# Antibody mutations against an MPN domain-containing protein

The target was the MPN domain-containing protein of Paremcibacter congregatus.

Target sequence: MMQLILSDKLMTQICHHVAADYPREACGLLIGLRDGGDEGQVTGVVPSPNMAADPHVSFEIDPALILKYHKQLRDKDDIILGHYHSHPEGLARPSDRDRQQNYDPAMVWVIVQVSKGHIGGVKAFLAPETQADFDVVPIVLF

Starting Fv, numbered sequentially along each chain: VH: EVQLQQSGAELVKPGASVKLSCTASGFTFKKSFIHWVKQRPEQGLEWIGRINPKRGYTRYDPKFQGKATITADTSSNSAYLQVSSLTSEDTAVYYCARNRSSYIKLNYWGQGTSVTVSS VL: DIQMTQTTSSLSASLGDRVTISCRASQDIIIYLNWYQQKPDGTVKLLIYYTEIPASGVPSRFSGSGSGTDYSLTISNLEQEDVATYFCQQARGNTFTFGGGTKLEIK

Every structure and outcome here reflects a prediction model's view of the interface, not a laboratory measurement.

## The CDR3 loops and the flanking charges

Round 1 mutated VH Ile104, which rested against target Asp104, to Pro. The variant came out behind the starting design in the prediction, so the start remained the current lead. No reliable binding pose emerged. Proline restricts the backbone and may have distorted CDR-H3.

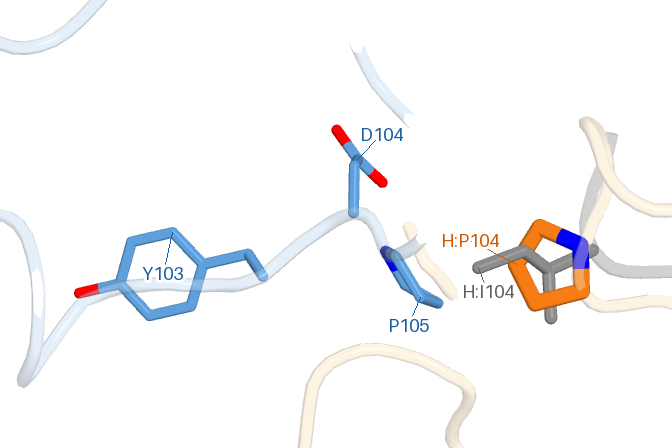
VH Ile104 to Pro near target Tyr103, Asp104 and Pro105, with the old side chain gray, the new one orange and the target blue. These views use one predicted model apiece and draw its polar contacts as dashes; the description keeps to bonds found in a majority of the models.

Round 2 combined VH Arg59 to Tyr with VL Glu52 to Arg. Arg59 had hydrogen-bonded to the backbone of target Thr130, while Glu52 touched target Leu67 and formed a salt bridge with Lys71. Predicted affinity was lower, and the antibody could not be placed confidently. An arginine facing a lysine might be repelled, though either mutation could have been responsible.

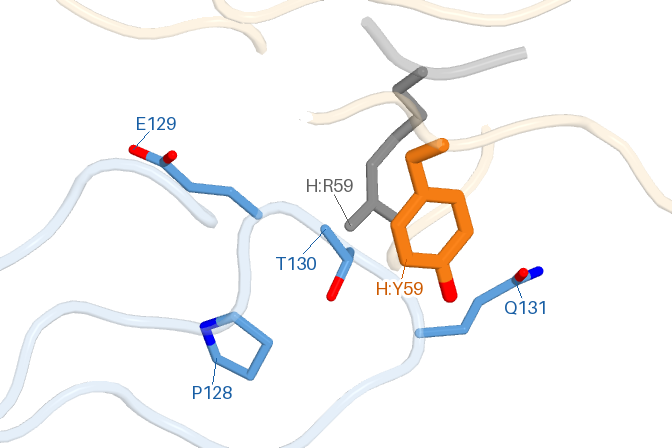
VH Arg59 to Tyr beside target Pro128 through Gln131.

Round 3 changed VL Ala91, which had no consistent target contact, to Ile. It fell behind in the prediction and gave no dependable pose. The contacts offered no explanation, although a larger, branched side chain might have crowded the antibody's own loops.

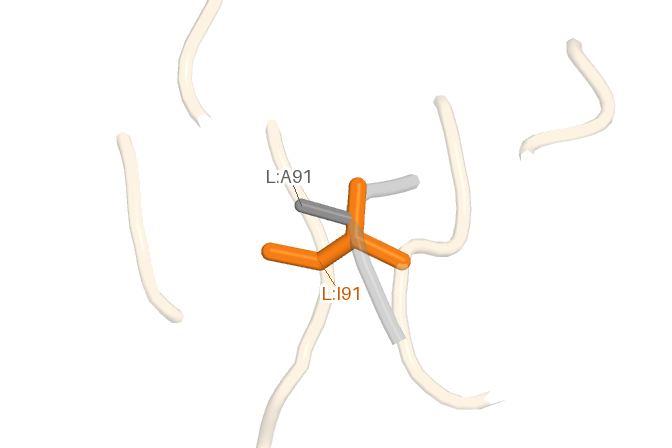
VL Ala91 to Ile, with no target residue close enough to draw.

Round 4 paired VH Tyr103 to Asn with VL Glu52 to Tyr. The original tyrosine lay against target His70 and Ile79, and the glutamate against Leu67 and Lys71. Predicted affinity was far lower, with no trustworthy pose. Removing both an aromatic contact and a salt bridge plausibly loosened the hold on the target helix.

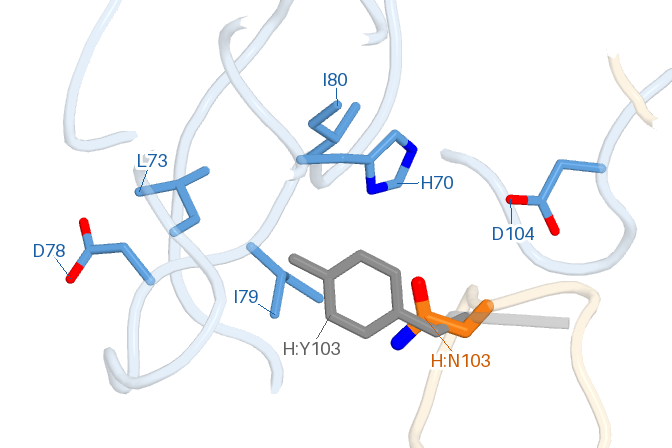
VH Tyr103 to Asn near target His70, Leu73 and Ile79.

## The VH loops and the target helix

Round 5 made two VH mutations, Lys30 to Thr and Ser102 to Gly. Lys30 had no lasting contact, and Ser102 only grazed target Ile79, Asp104 and Ala106. The pair came out ahead in the prediction and became the current lead. Thr30 brushed target Gly36, and Gly102 brushed Ile79, Ile80 and Asp104. Such faint contacts did not explain the gain, and neither mutation could be credited alone.

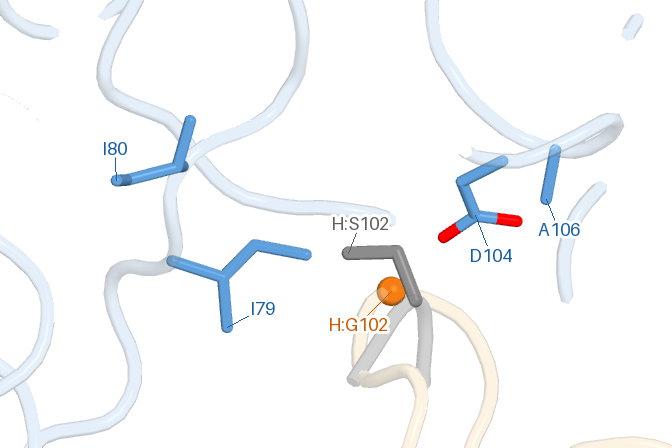
VH Ser102 to Gly among target Ile79, Ile80, Asp104 and Ala106.

Round 6 took VH Arg55, salt-bridged to target Asp135, to Asn. Predicted affinity was lower than the current lead's. Asn55 hydrogen-bonded to target Glu129, and VL Ile31 gained contact with target Leu67, but these apparently did not replace a positive charge beside acidic residues.

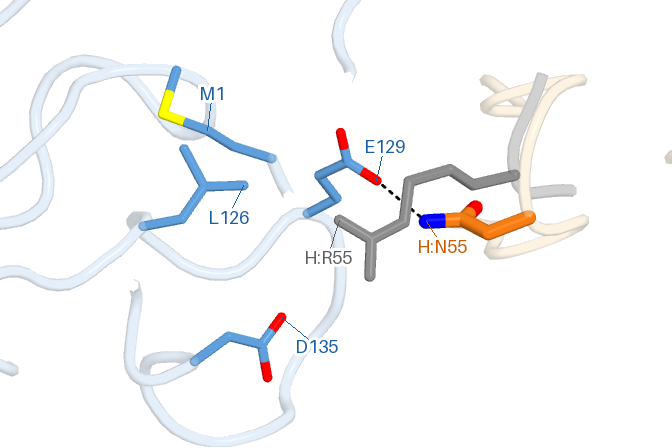
VH Arg55 to Asn near target Glu129 and Asp135.

Round 7 joined VH Arg50 to Trp with VL Glu52 to Lys. Arg50 had leaned on target Pro105, and Glu52 paired with target Lys71. The variant landed far behind in the prediction, without a credible pose. Charge reversal was again a suspect, but so was the bulky tryptophan.

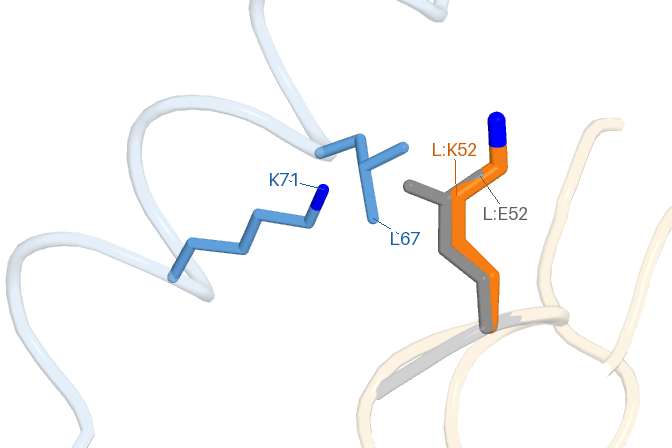
VL Glu52 to Lys facing target Leu67 and Lys71.

Round 8 tried VL Tyr32 to Arg and VL Ile53 to Pro. On the target helix, Tyr32 had covered Ile66, and Ile53 had met Leu67, His70 and Lys71. Predicted affinity dropped far lower, and the pose was uncertain. A charge beside a nonpolar patch, a constrained CDR-L2 backbone, or both could have spoiled the fit.

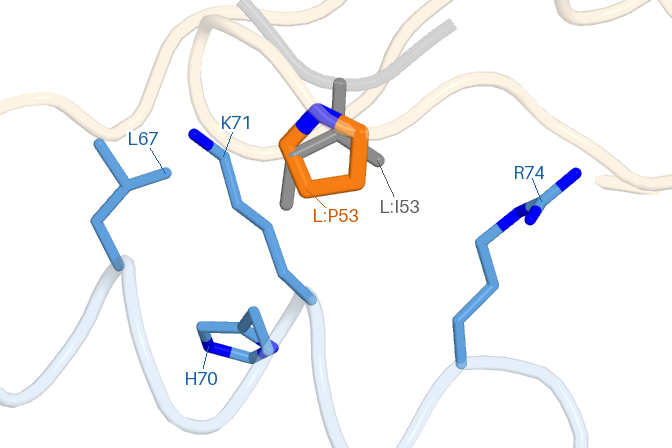
VL Ile53 to Pro alongside target Leu67, His70, Lys71 and Arg74.

Round 9 mutated VH Ser101, in faint contact with target Arg34, Ile79 and Ala106, to Phe. Predicted affinity was higher, and the mutation joined the current lead. Phe101 settled against target Gly36, while VH Phe33 gained contact with target Pro105 and VH Lys54 with target Gly37. Glycines leave their backbone exposed, which probably gave the flat ring a surface to lie on.

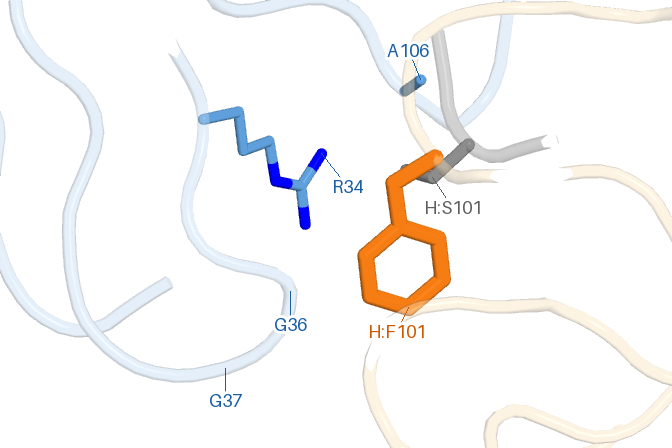
VH Ser101 to Phe near target Arg34, Gly36, Gly37 and Ala106.

## CDR-L2 and neighbouring loops

Round 10 combined VH Arg50 to His with VL Tyr50 to Thr. The arginine had touched target Pro105 and hydrogen-bonded to the Glu129 backbone, and the tyrosine had touched target His70. This design came out ahead in the prediction and became the current lead.

VH His50 only skimmed Pro105, whereas VL Thr50 contacted target Leu67 and His70 and hydrogen-bonded to the latter. In VH, Lys54 traded target Gly37 for Asp38, Arg59 bonded to the target Pro128 backbone, and Phe101 reached Gly37, although Phe33 lost target Pro105 and Glu129. The small hydroxyl-bearing threonine seemed to suit the helix, but this round could not separate the two mutations.

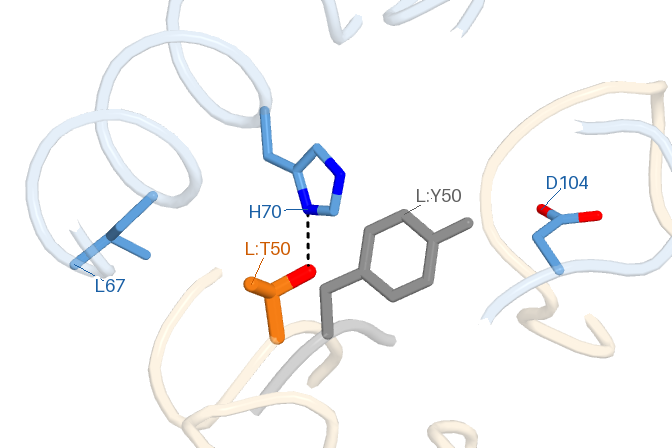
VL Tyr50 to Thr near target Leu67, His70 and Asp104.

Round 11 changed VL Asn94, which just reached target Asn102, to Ser. Predicted affinity was essentially unchanged, and the current lead stayed. Ser94 made no consistent contact. VH Thr30, Asn52 and Arg55 gained contacts around target Gly36 and Gly37, perhaps offsetting those lost by VH Lys54, VH Phe101 and VL Arg92.

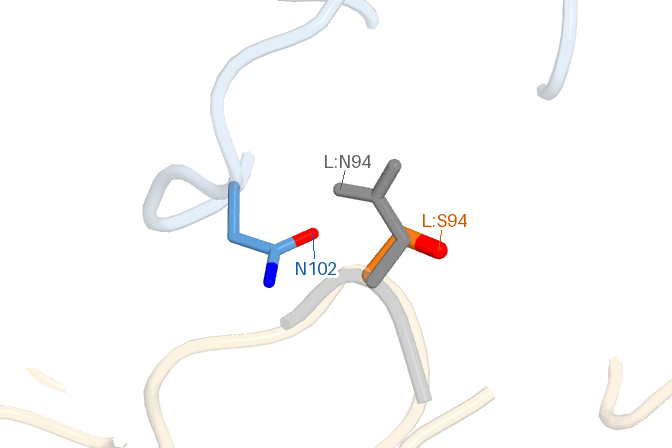
VL Asn94 to Ser beside target Asn102.

Round 12 returned VL Thr50, which touched target Leu67 and hydrogen-bonded to His70, to Tyr. The reversion came out behind in the prediction. Tyrosine still touched His70 but lost the hydrogen bond and Leu67. VH Arg100 and Phe101 also lost contacts, while VH Phe33, Tyr103 and Ile104 gained some. This single mutation showed that the prediction preferred threonine with VH His50 present, probably for its closer fit to the helix.

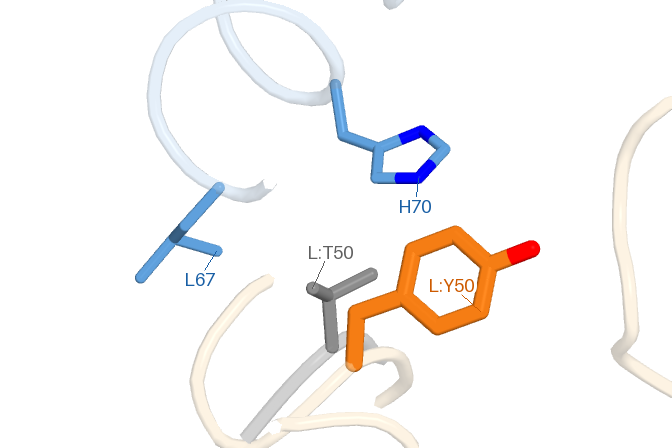
VL Thr50 to Tyr against target Leu67 and His70.

## CDR-L3 and the target's glycine loop

Round 13 paired VH Lys31 to Asn with VL Ile30 to Val. Lys31 had formed a salt bridge with target Asp35, and Ile30 had touched target Pro63. The prediction was about level, so neither was kept. Val30 still met Pro63, and Asn31 hydrogen-bonded to the target Gly36 backbone. That bond may have compensated for the salt bridge and for contacts lost by VH Lys54 and Phe101.

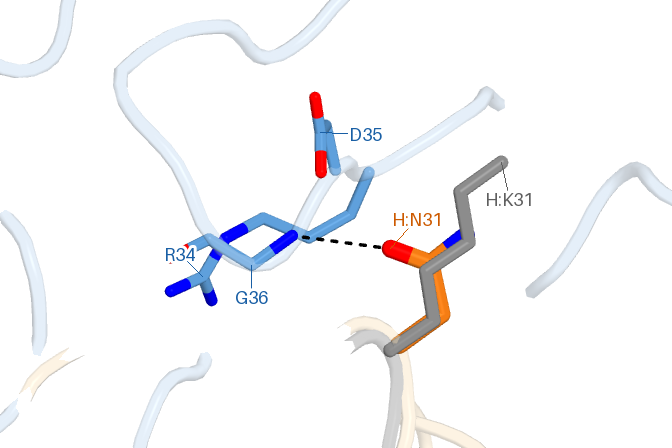
VH Lys31 to Asn beside target Arg34, Asp35 and Gly36.

Round 14 mutated VL Phe96, which sat against target Pro105, to Trp. Predicted affinity was lower. Trp96 held no stable target contact, and VL Thr50 lost its hydrogen bond, amid gains and losses in VH. The larger ring probably did not fit the same space.

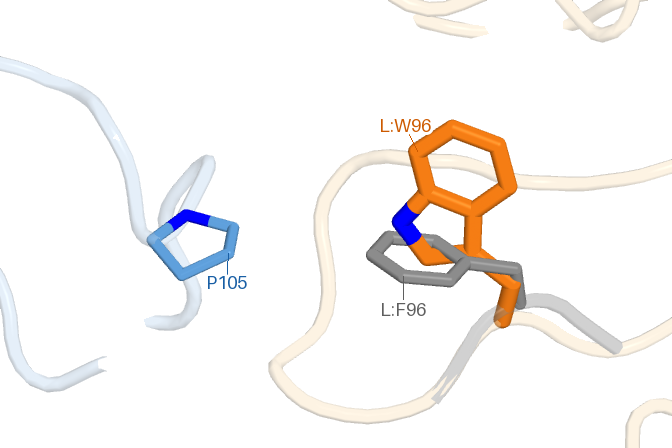
VL Phe96 to Trp near target Pro105.

Round 15 took VL Arg92, lying against target Tyr103, to Ile. The variant trailed the current lead in the prediction. Ile92 only grazed target Asn102 and Tyr103, and VH Arg100 and Phe101 lost contacts. Isoleucine likely lacked the reach and the flat, charged tip that suit arginine to an aromatic ring.

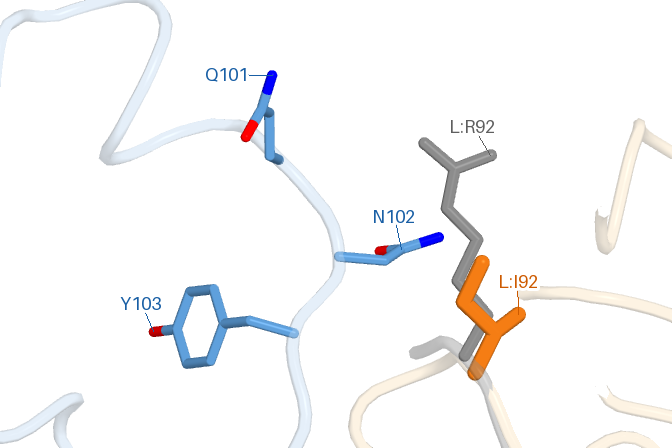
VL Arg92 to Ile near target Gln101, Asn102 and Tyr103.

Round 16 combined VH Tyr103 to Gln with VL Arg92 to Lys, replacing residues that touched target His70 and target Tyr103, respectively. Predicted affinity came out lower. Gln103 merely brushed target Leu73 and Arg74, Lys92 brushed target Asn102 and Tyr103, and VH contacts shifted around the glycine loop. Positive charge alone did not seem to preserve the arginine's contact, though losing the VH ring could also explain the result.

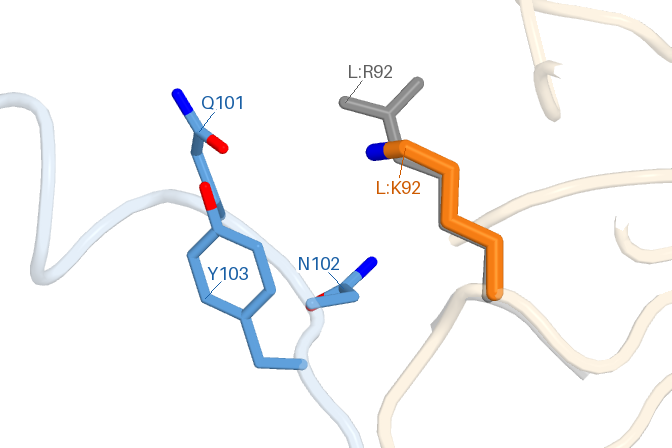
VL Arg92 to Lys near target Gln101, Asn102 and Tyr103.

Round 17 tried VH Lys54 to His and VH Gly102 to Lys. Lys54 had touched target Gly36 and salt-bridged to Asp38, while Gly102 skimmed target Ile79 and Asp104. The pair came out far behind in the prediction. His54 hydrogen-bonded to Asp38 and Lys102 met Ile79, but VH Arg100, VH Tyr103 and VL Ile31 lost target Lys76, His70 and Pro63, respectively. The missing salt bridge, a crowded CDR-H3, or both may have been responsible.

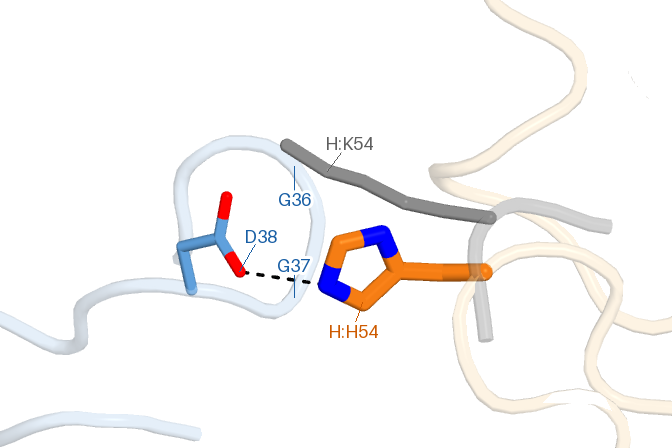
VH Lys54 to His beside target Gly36, Gly37 and Asp38.

## The whole interface

The best design was the lead from round 10, carrying VH Lys30 to Thr, Arg50 to His, Ser101 to Phe and Ser102 to Gly, plus VL Tyr50 to Thr. It came out far ahead of the start in the prediction, with a moderately confident interface.

Final sequence: VH: EVQLQQSGAELVKPGASVKLSCTASGFTFTKSFIHWVKQRPEQGLEWIGHINPKRGYTRYDPKFQGKATITADTSSNSAYLQVSSLTSEDTAVYYCARNRFGYIKLNYWGQGTSVTVSS VL: DIQMTQTTSSLSASLGDRVTISCRASQDIIIYLNWYQQKPDGTVKLLIYTTEIPASGVPSRFSGSGSGTDYSLTISNLEQEDVATYFCQQARGNTFTFGGGTKLEIK

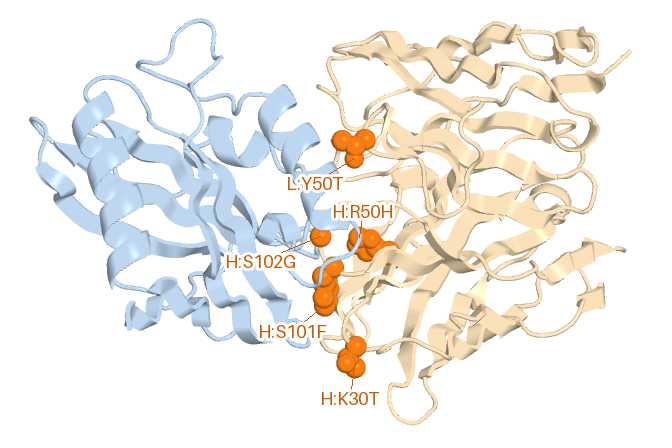
The final complex, with the target pale blue, the antibody pale orange and side chains that differ from the start as orange spheres.

Along the target helix from Pro63 to Lys71, the predictions favored a largely nonpolar surface built from VL Ile30, Ile31, Tyr32 and Ile53 and VH Tyr103. Within it, a small hydrogen-bonding threonine at VL 50 met target His70, and an acidic residue at VL 52 met Lys71. Around the target's glycine loop, they favored a phenylalanine at VH 101, with VH Lys31 and Lys54 pairing with the flanking aspartates, although Lys31 appeared replaceable. They also preferred arginine at VH 55, arginine at VL 92 against target Tyr103, and phenylalanine at VL 96 against target Pro105. VH Asn52, Tyr57 and Arg59 held the target loop from Pro128 to Thr130.

The predictions argued against proline at VH 104, extra bulk at VL 91 or 96, and tyrosine at VL 50. Every variant that replaced VL Glu52 or VH Tyr103 also fell behind, but each carried a second mutation, so the case for keeping those residues was suggestive rather than isolated.